Biochemist: The target is lactoylglutathione lyase: MDIEIKYTTMIVKDMDESVGFYRDIMGFEVDSQYNPPPGGRITLMRGKGDAMVELIENSAYETGLYSVGMNVDDLPQTLDELRNRGVTVTMEPVRTLVGSMAFIADPNGVRIALIQHDK

The starting binder is: RDFDFDFDEDFGDDFEVDVSDYGFEDLVEIFNRLMANPKATKKPFEKLISALFSSPSEELLLLAIFFYDNESEEFKKRQ

Computed backbone of the complex, before any changes:
């Protein structure tokens, strides 16, 4: 099982304030930004590594840590191993043309996205 | 299940999706059709993601996050 942290996803109250914090104080760069009307906003902030902070402005959800996204090489195999260890799968695998994703919960109820990108 | 979408017309500025009209698997299929269409611009992806974000369903929020992460990589390739 080879797992890489890719995204730390957070619900924010004010996107401009949060982007300002990560860009101007923490020294991150905006990698990409999505501002759909009338919905929420998504901004990916990148530091020196490959992992990114993913900021989501959506007033329907409580602010703070939402999920941790992790890349895996083989999602079906990883899920089978995790199920054998008693891990709760909170969303069964979704398959796209370019990869797959599932969600699990850690012992504290933290959402973890397990993401396979097809090679 | 057959979708009533025309790739050339349904994926333009007038593209609109009401997520209450579709099941979870149907929404994934719409995303895959957008991904497979080399003529697709960013706008239909943005409209799909916006519709998912507007739903009170956490399951659909998670799908929107996944689609955004995939769409971001795909559109980098198309530039």
């Amino acid at each position: 099982m080879d797992i890489e942290i890719k995204y730390t996803t957070m619900i924010v109250k004010d996107m401009d304030e949060s982007v300002g914090f990560y860009r101007d104080i923490m020294g991150f760069e905006v990698d990409s930004q999505y501002n759909p009307p009338p919905g929420g906003r998504i901004t990916l902030m990148r530091g020196k590594g490959d992992a990114m902070v993913e900021l989501i402005e959506n007033s329907a959800y409580e602010t703070g840590l939402y999920s941790v996204g992790m890349n895996v090489d083989d999602l079906p195999q990883t899920l089978d191993e995790l199920r054998n260890r008693g891990v709760t799968v909170t969303m069964e695998p979704v398959r796209t043309l370019v990869g797959s994703m599932a969600f699990i919960a850690d012992p504290n109820g933290v959402r973890i996205a397990l993401i396979q990108h097809d090679k | 299940r057959d979708f009533d979408f025309d790739f050339d017309e349904d994926f333009g500025d007038d593209f609109e999706v009401d997520v209450s009209d579709y099941g979870f698997e149907d929404l994934v299929e719409i995303f895959n059709r957008l991904m497979a269409n080399p003529k697709a611009t960013k706008k239909p992806f943005e409209k799909l993601i916006s519709a998912l974000f507007s739903s009170p369903s956490e399951e659909l929020l998670l799908l929107a996050i996944f689609f955004y992460d995939n769409e971001s990589e795909e559109f980098k390739k198309r530039q």

All structures and binding outcomes here are predictions from modelled complexes, not measurements.

Does S50N, in the binder's second helix, exceed, retain or fall short of the starting design's binding?

Structural biologist: It retains it, as predicted. Asn50 keeps the backbone hydrogen bond Ser50 makes with the target's Tyr34 and adds some packing there, to no evident benefit. The starting design remains our template.

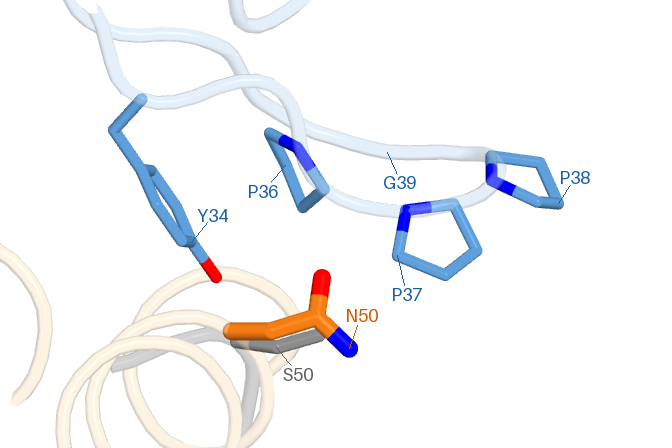
S50N near target Tyr34 and Pro36, with the old side chain gray, the new one orange and target residues blue. In every panel, a dashed line is a polar contact in that particular model; the discussion ignores those that don't recur across predictions.

Biochemist: Is S72R, in the third helix, a downgrade?

Structural biologist: No, a predicted upgrade. Ser72 only grazes the target's Ser32, whereas arginine reaches target Asp31 for a salt bridge and lies against Leu44. That apparently outweighs the nearby positive charge of target Arg46 and the loss of binder Lys76's bridge to Asp31. S72R joins the template.

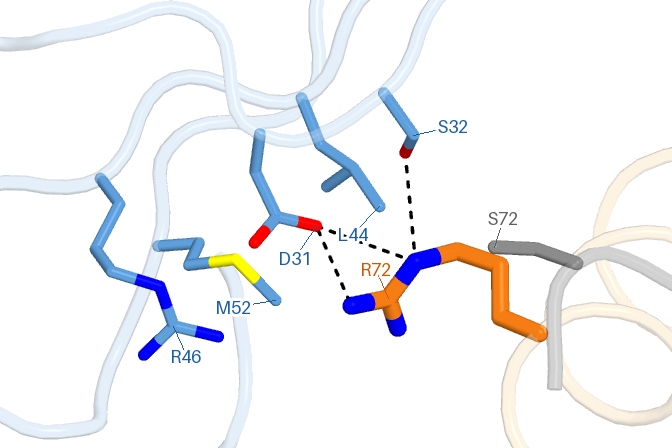
S72R with target Asp31, Ser32, Leu44 and Arg46.

Biochemist: Would you keep or drop A36I with L63K?

Structural biologist: Drop them; predicted binding suffers badly. Ala36, in the first helix, and Leu63, in the third, only brush the target's Leu97 and Val94, respectively. The variant cannot be placed reliably, and those marginal contacts don't explain why or which substitution is responsible.

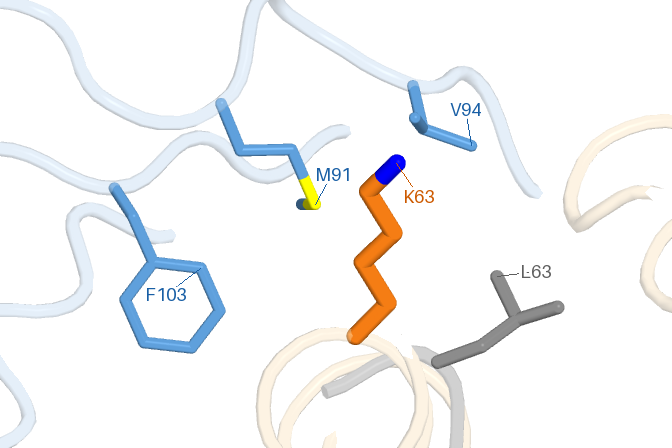
L63K with target Met91, Val94 and Phe103.

Biochemist: True or false: E58L would favor binding.

Structural biologist: False; it is predicted to disfavor it. Glu58, early in the third helix, makes a salt bridge with the target's Arg111 and a hydrogen bond to its Tyr66. Leucine still touches Tyr66 but can supply neither polar interaction, the likely cost. Glu58 stays.

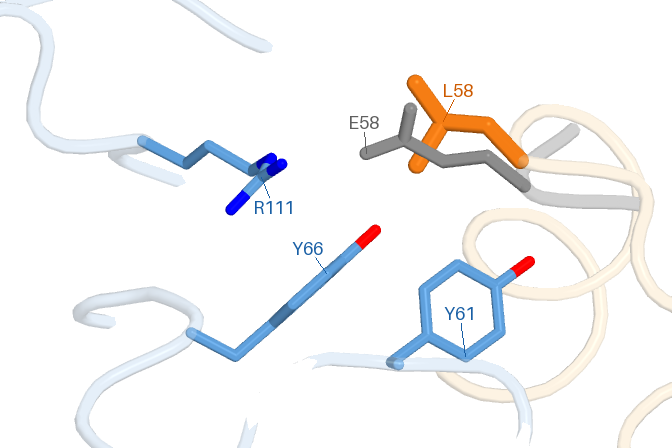
E58L with target Tyr61, Tyr66 and Arg111.

Biochemist: Does N32L, in the first helix, lose affinity?

Structural biologist: Yes, a great deal of predicted affinity. Asn32 rests against the target's Thr96 and Leu97 and hydrogen-bonds to the Leu97 backbone. Leucine's side chain cannot make that bond, and no dependable complex emerges. Asn32 stays.

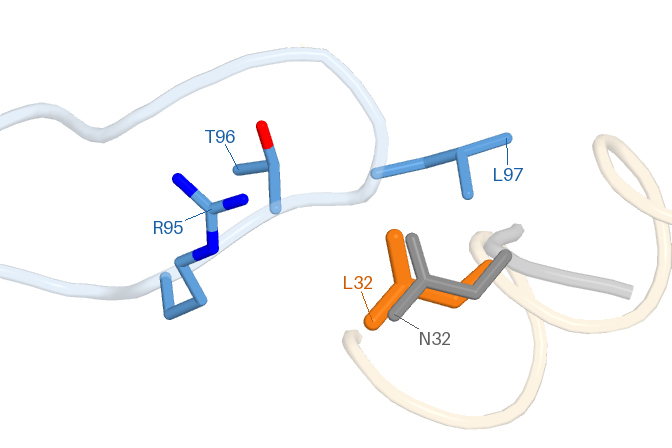
N32L with target Arg95, Thr96 and Leu97.

Biochemist: In the model, does N32Y tighten or loosen the complex?

Structural biologist: It loosens it severely, again leaving the binder's placement uncertain. Tyrosine can hydrogen-bond, but its hydroxyl sits far out on a bulky ring. Both replacements suggest that the target's Leu97 backbone needs a compact polar partner. The template is unchanged.

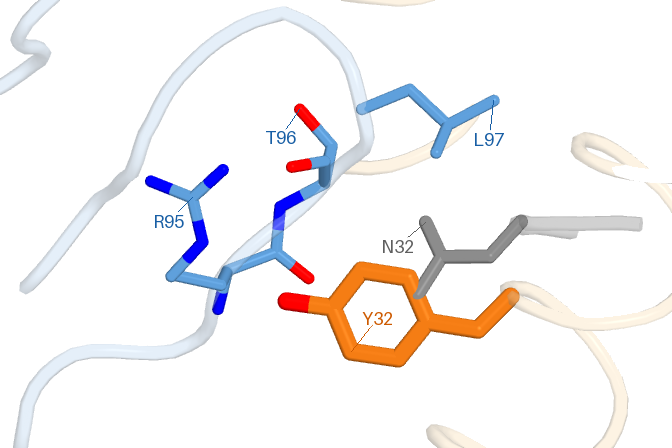
N32Y with target Arg95, Thr96 and Leu97.

Biochemist: How does L62Q, in the third helix, compare with the template?

Structural biologist: It exceeds the template's predicted binding. Leu62 lies against the target's Tyr66, Met91 and Phe103. Glutamine preserves that packing and adds a hydrogen bond to Tyr66, which probably explains the gain. Binder Phe24 also reaches target Met91. L62Q is carried forward.

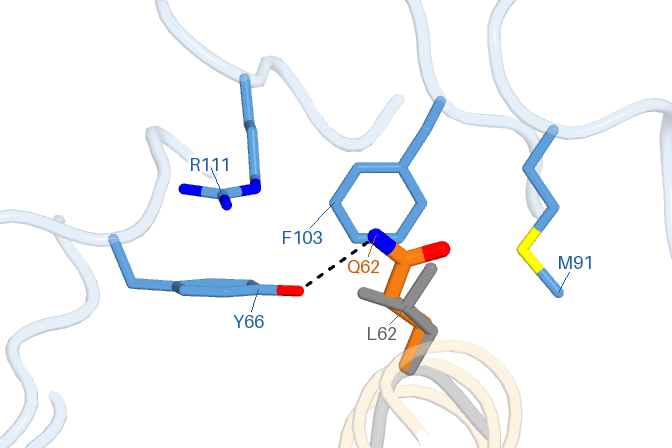
L62Q with target Tyr66, Met91 and Phe103.

Biochemist: Should its neighbor, L61F, count as a downgrade?

Structural biologist: No, the prediction is a lateral move. Leu61 nestles against the target's Ile56, Tyr61 and Tyr66. Phenylalanine extends to Ile11 and Asn58 too, but backbone hydrogen bonds between the binder's preceding loop and target Tyr61 disappear, perhaps cancelling the benefit. Leu61 stays.

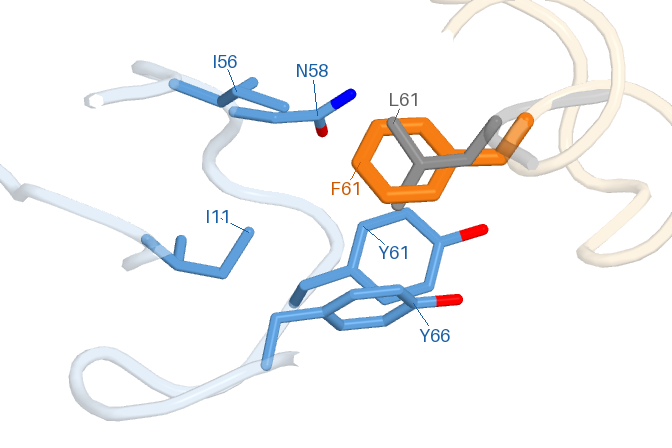
L61F with target Ile11, Ile56, Asn58, Tyr61 and Tyr66.

Biochemist: Keep or drop F53Y, in the second helix?

Structural biologist: Drop it; predicted binding falls sharply. Both rings contact the target's Ile42 and Ile56, and Tyr53 adds a backbone hydrogen bond with Asn58, though binder Asp69 loses its bond to target Tyr7. The hydroxyl may suit this greasy patch poorly, but the contacts hardly explain so large a loss.

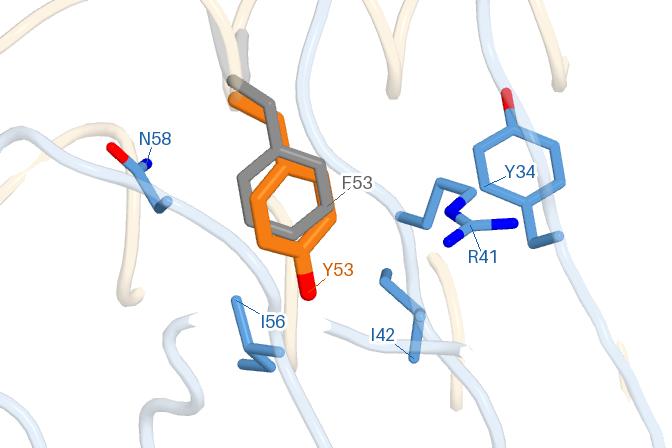
F53Y with target Ile42, Ile56 and Asn58.

Biochemist: True or false: A36E with L61V would favor binding.

Structural biologist: False; the model strongly disfavors the pair. Glu36 gains contact with the target's Leu97, while neighboring binder Met35 loses it. The shorter Val61 keeps target Tyr61 but no longer reaches Ile56 or Tyr66. Either substitution could be responsible, and neither is kept.

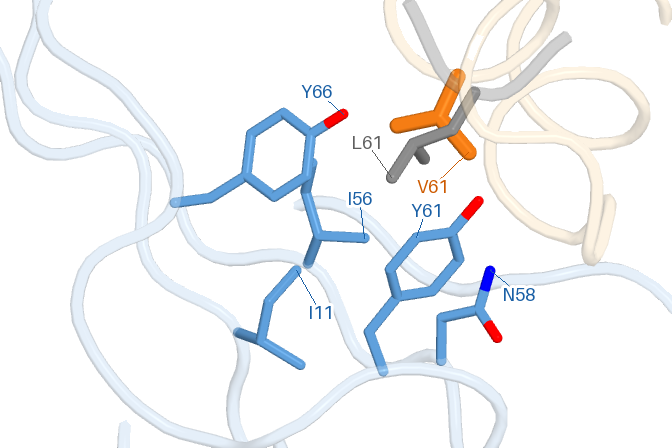
L61V with target Ile56, Tyr61 and Tyr66.

Biochemist: Does E58Q with F67K lose affinity?

Structural biologist: Yes, the predicted loss is large, and no reliable arrangement is found. Glutamine lacks the charge Glu58 offers the target's Arg111, while lysine puts a charge where Phe67, in the third helix, meets target Thr96. The effects can't be separated, and both are discarded.

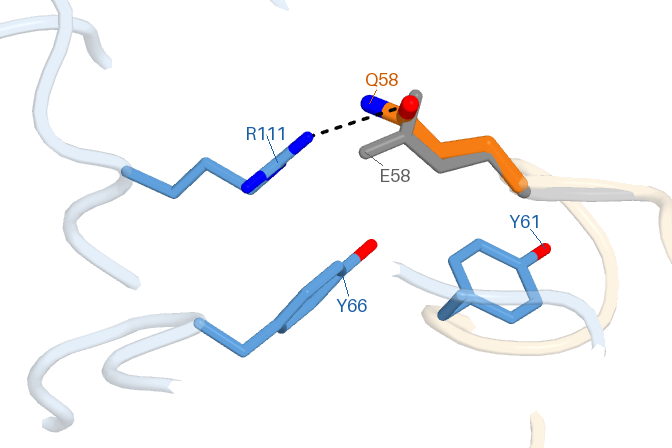
E58Q with target Tyr61, Tyr66 and Arg111.

Biochemist: Does D69H, also in the third helix, tighten or loosen the modelled complex?

Structural biologist: It loosens it. Asp69 hydrogen-bonds to the target's Tyr7 and His117 and touches Ile115. Histidine trades these for packing against Tyr7 and a hydrogen bond to Glu54. The small carboxylate seems the better fit, so Asp69 stays.

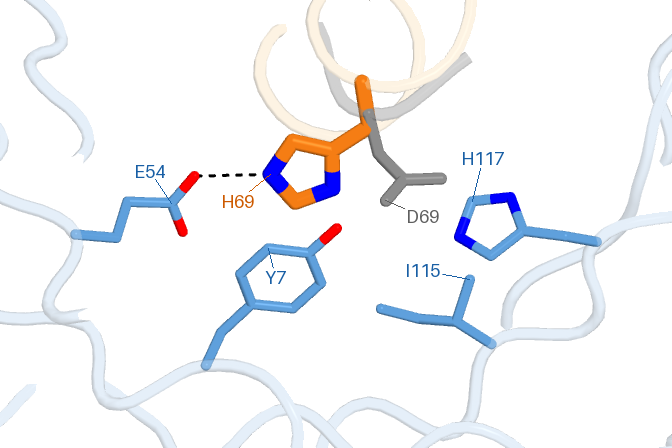
D69H with target Tyr7, Glu54, Ile115 and His117.

Biochemist: Do F66L and N70Q together, along that helix, retain, exceed or fall short of the template's binding?

Structural biologist: They exceed it in the model. Leu66 keeps Phe66's contacts with the target's Val94, Thr96, Ser100 and Met101, but gives up Gly99. Gln70 retains Asn70's hydrogen bond to target Thr96 and, being longer, also bonds to the backbones of Gly99 and Gln116. Leucine may make room for glutamine, but neither can be credited alone. Both enter the template.

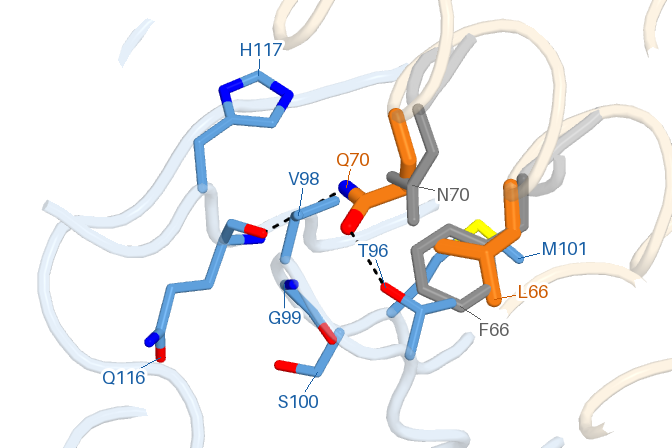
F66L and N70Q with target Thr96, Gly99, Met101 and Gln116.

Biochemist: Is L61F combined with D69H a downgrade?

Structural biologist: Yes, a predicted downgrade. Phe61 again reaches the target's Ile11, but His69 gives up Asp69's hydrogen bonds to target Tyr7 and His117, plus the salt bridge it now has with Lys6. The earlier single substitutions point to histidine as the likelier cause. Neither is kept.

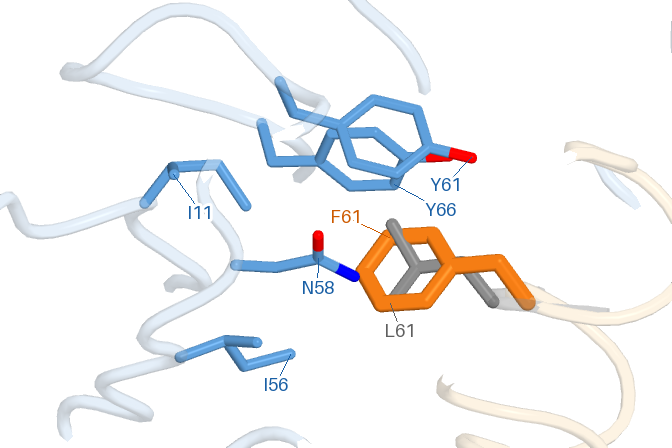
L61F with target Ile11, Ile56, Tyr61 and Tyr66.

Biochemist: Would you keep E74I, late in the third helix?

Structural biologist: Either way; predicted binding doesn't shift. Glutamate and isoleucine both touch the target's Val98. The binder's first helix gains contacts while its second loses some, and the extra hydrophobicity brings no apparent advantage. Glu74 stays.

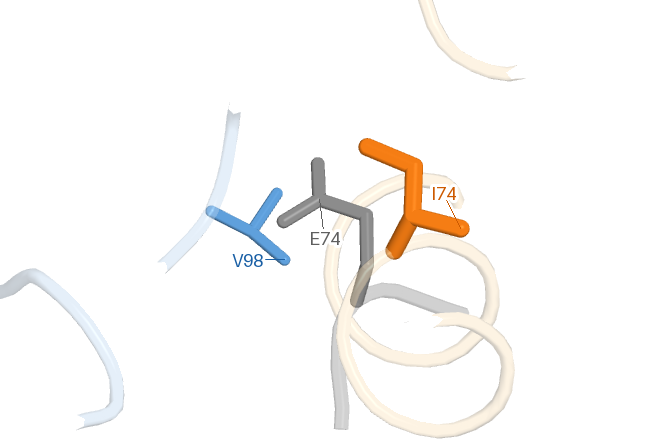
E74I with target Val98.

Biochemist: True or false: R72I would favor binding.

Structural biologist: False; predicted binding weakens. Isoleucine still meets the target's Leu44 and removes the charge near Lys6 and Arg46, but sacrifices the salt bridge to Asp31 and the hydrogen bond to Ser32. As with serine, missing Asp31 seems costly. Arg72 stays.

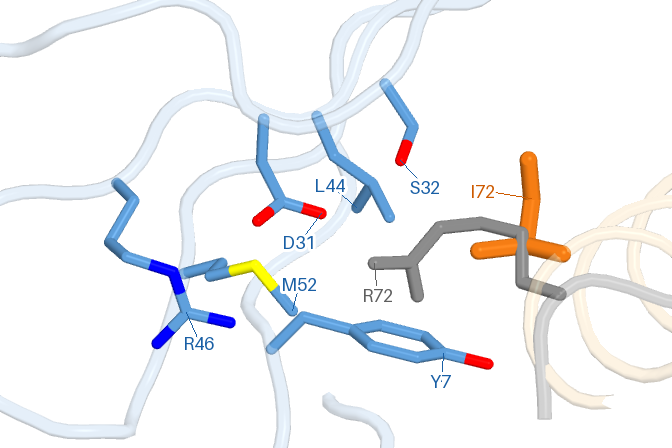
R72I with target Asp31, Ser32, Leu44 and Arg46.

Biochemist: Does F53M lose affinity?

Structural biologist: No, predicted affinity is preserved. Methionine covers the target's Ile42 and Ile56 as phenylalanine does, and also touches Gly40. Given the tyrosine result, being nonpolar seems to matter more here than being aromatic. The template keeps Phe53.

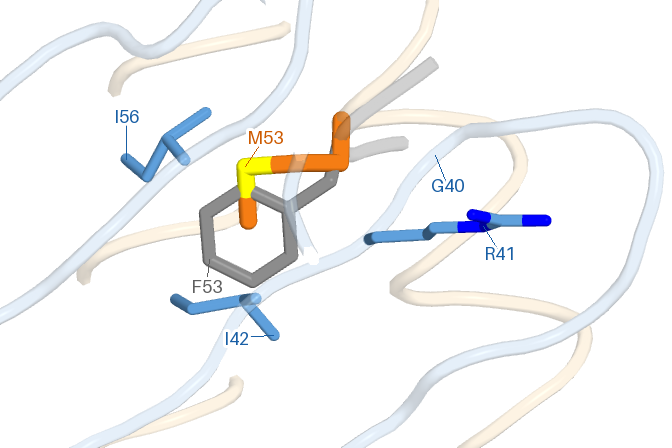
F53M with target Gly40, Ile42 and Ile56.

Biochemist: Does L61N tighten or loosen the modelled complex?

Structural biologist: It loosens it. Asparagine hydrogen-bonds to the target's Tyr61 but abandons Ile56 and Tyr66, which both leucine and phenylalanine reach. That bond apparently cannot replace the hydrophobic contact, so Leu61 stays.

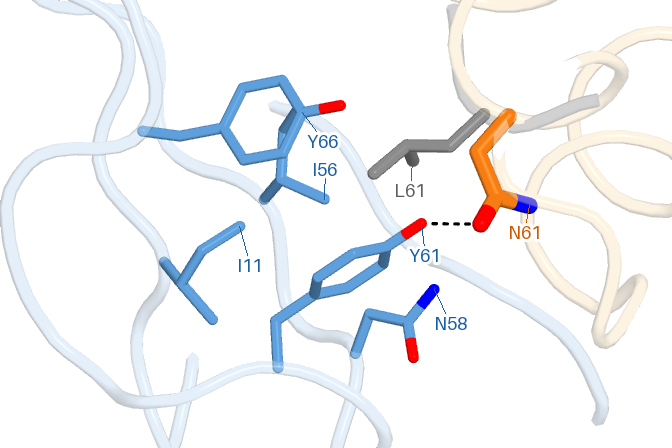
L61N with target Ile56, Tyr61 and Tyr66.

Biochemist: Which design is best overall?

Structural biologist: The one carrying S72R, L62Q, F66L and N70Q. It is predicted to bind far better than the start, with a confidently modelled interface.

Its sequence is: RDFDFDFDEDFGDDFEVDVSDYGFEDLVEIFNRLMANPKATKKPFEKLISALFSSPSEELLQLAILFYDQEREEFKKRQ

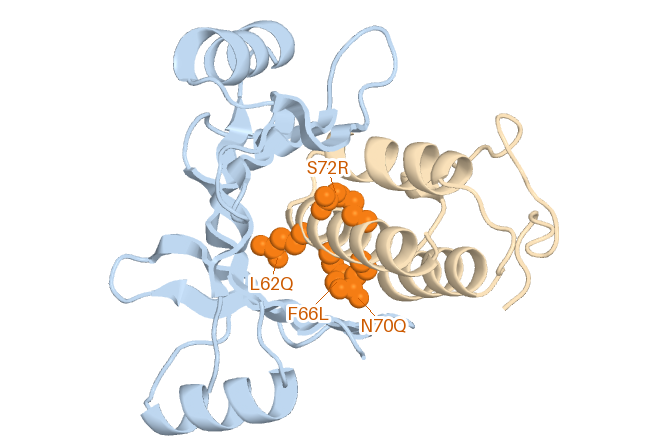
The final complex, with the target pale blue, the binder pale orange and side chains that differ from the start as orange spheres.

Biochemist: What does this target want from a binder?

Structural biologist: The predictions favor hydrophobic contacts surrounded by well-placed polar groups, mostly from the third helix. Binder position 53 suits phenylalanine or methionine against target Ile42 and Ile56, and position 61 suits leucine or phenylalanine against target Ile56, Tyr61 and Tyr66.

Among charges, they favor binder Glu58 facing target Arg111, Asp69 facing target Lys6, Tyr7 and His117, and Arg72 facing target Asp31. For hydrogen bonds, they favor binder Asn32 at the target's Leu97 backbone, Gln62 at target Tyr66, and Gln70, together with Leu66, by target Thr96 and Gly99.

They disfavor leucine or tyrosine at binder position 32, tyrosine at 53, asparagine at 61, histidine at 69, and trading the salt bridges at 58 or 72 for hydrophobic side chains. Extra contact alone is not enough: a new polar bond appears to pay best when the existing packing survives.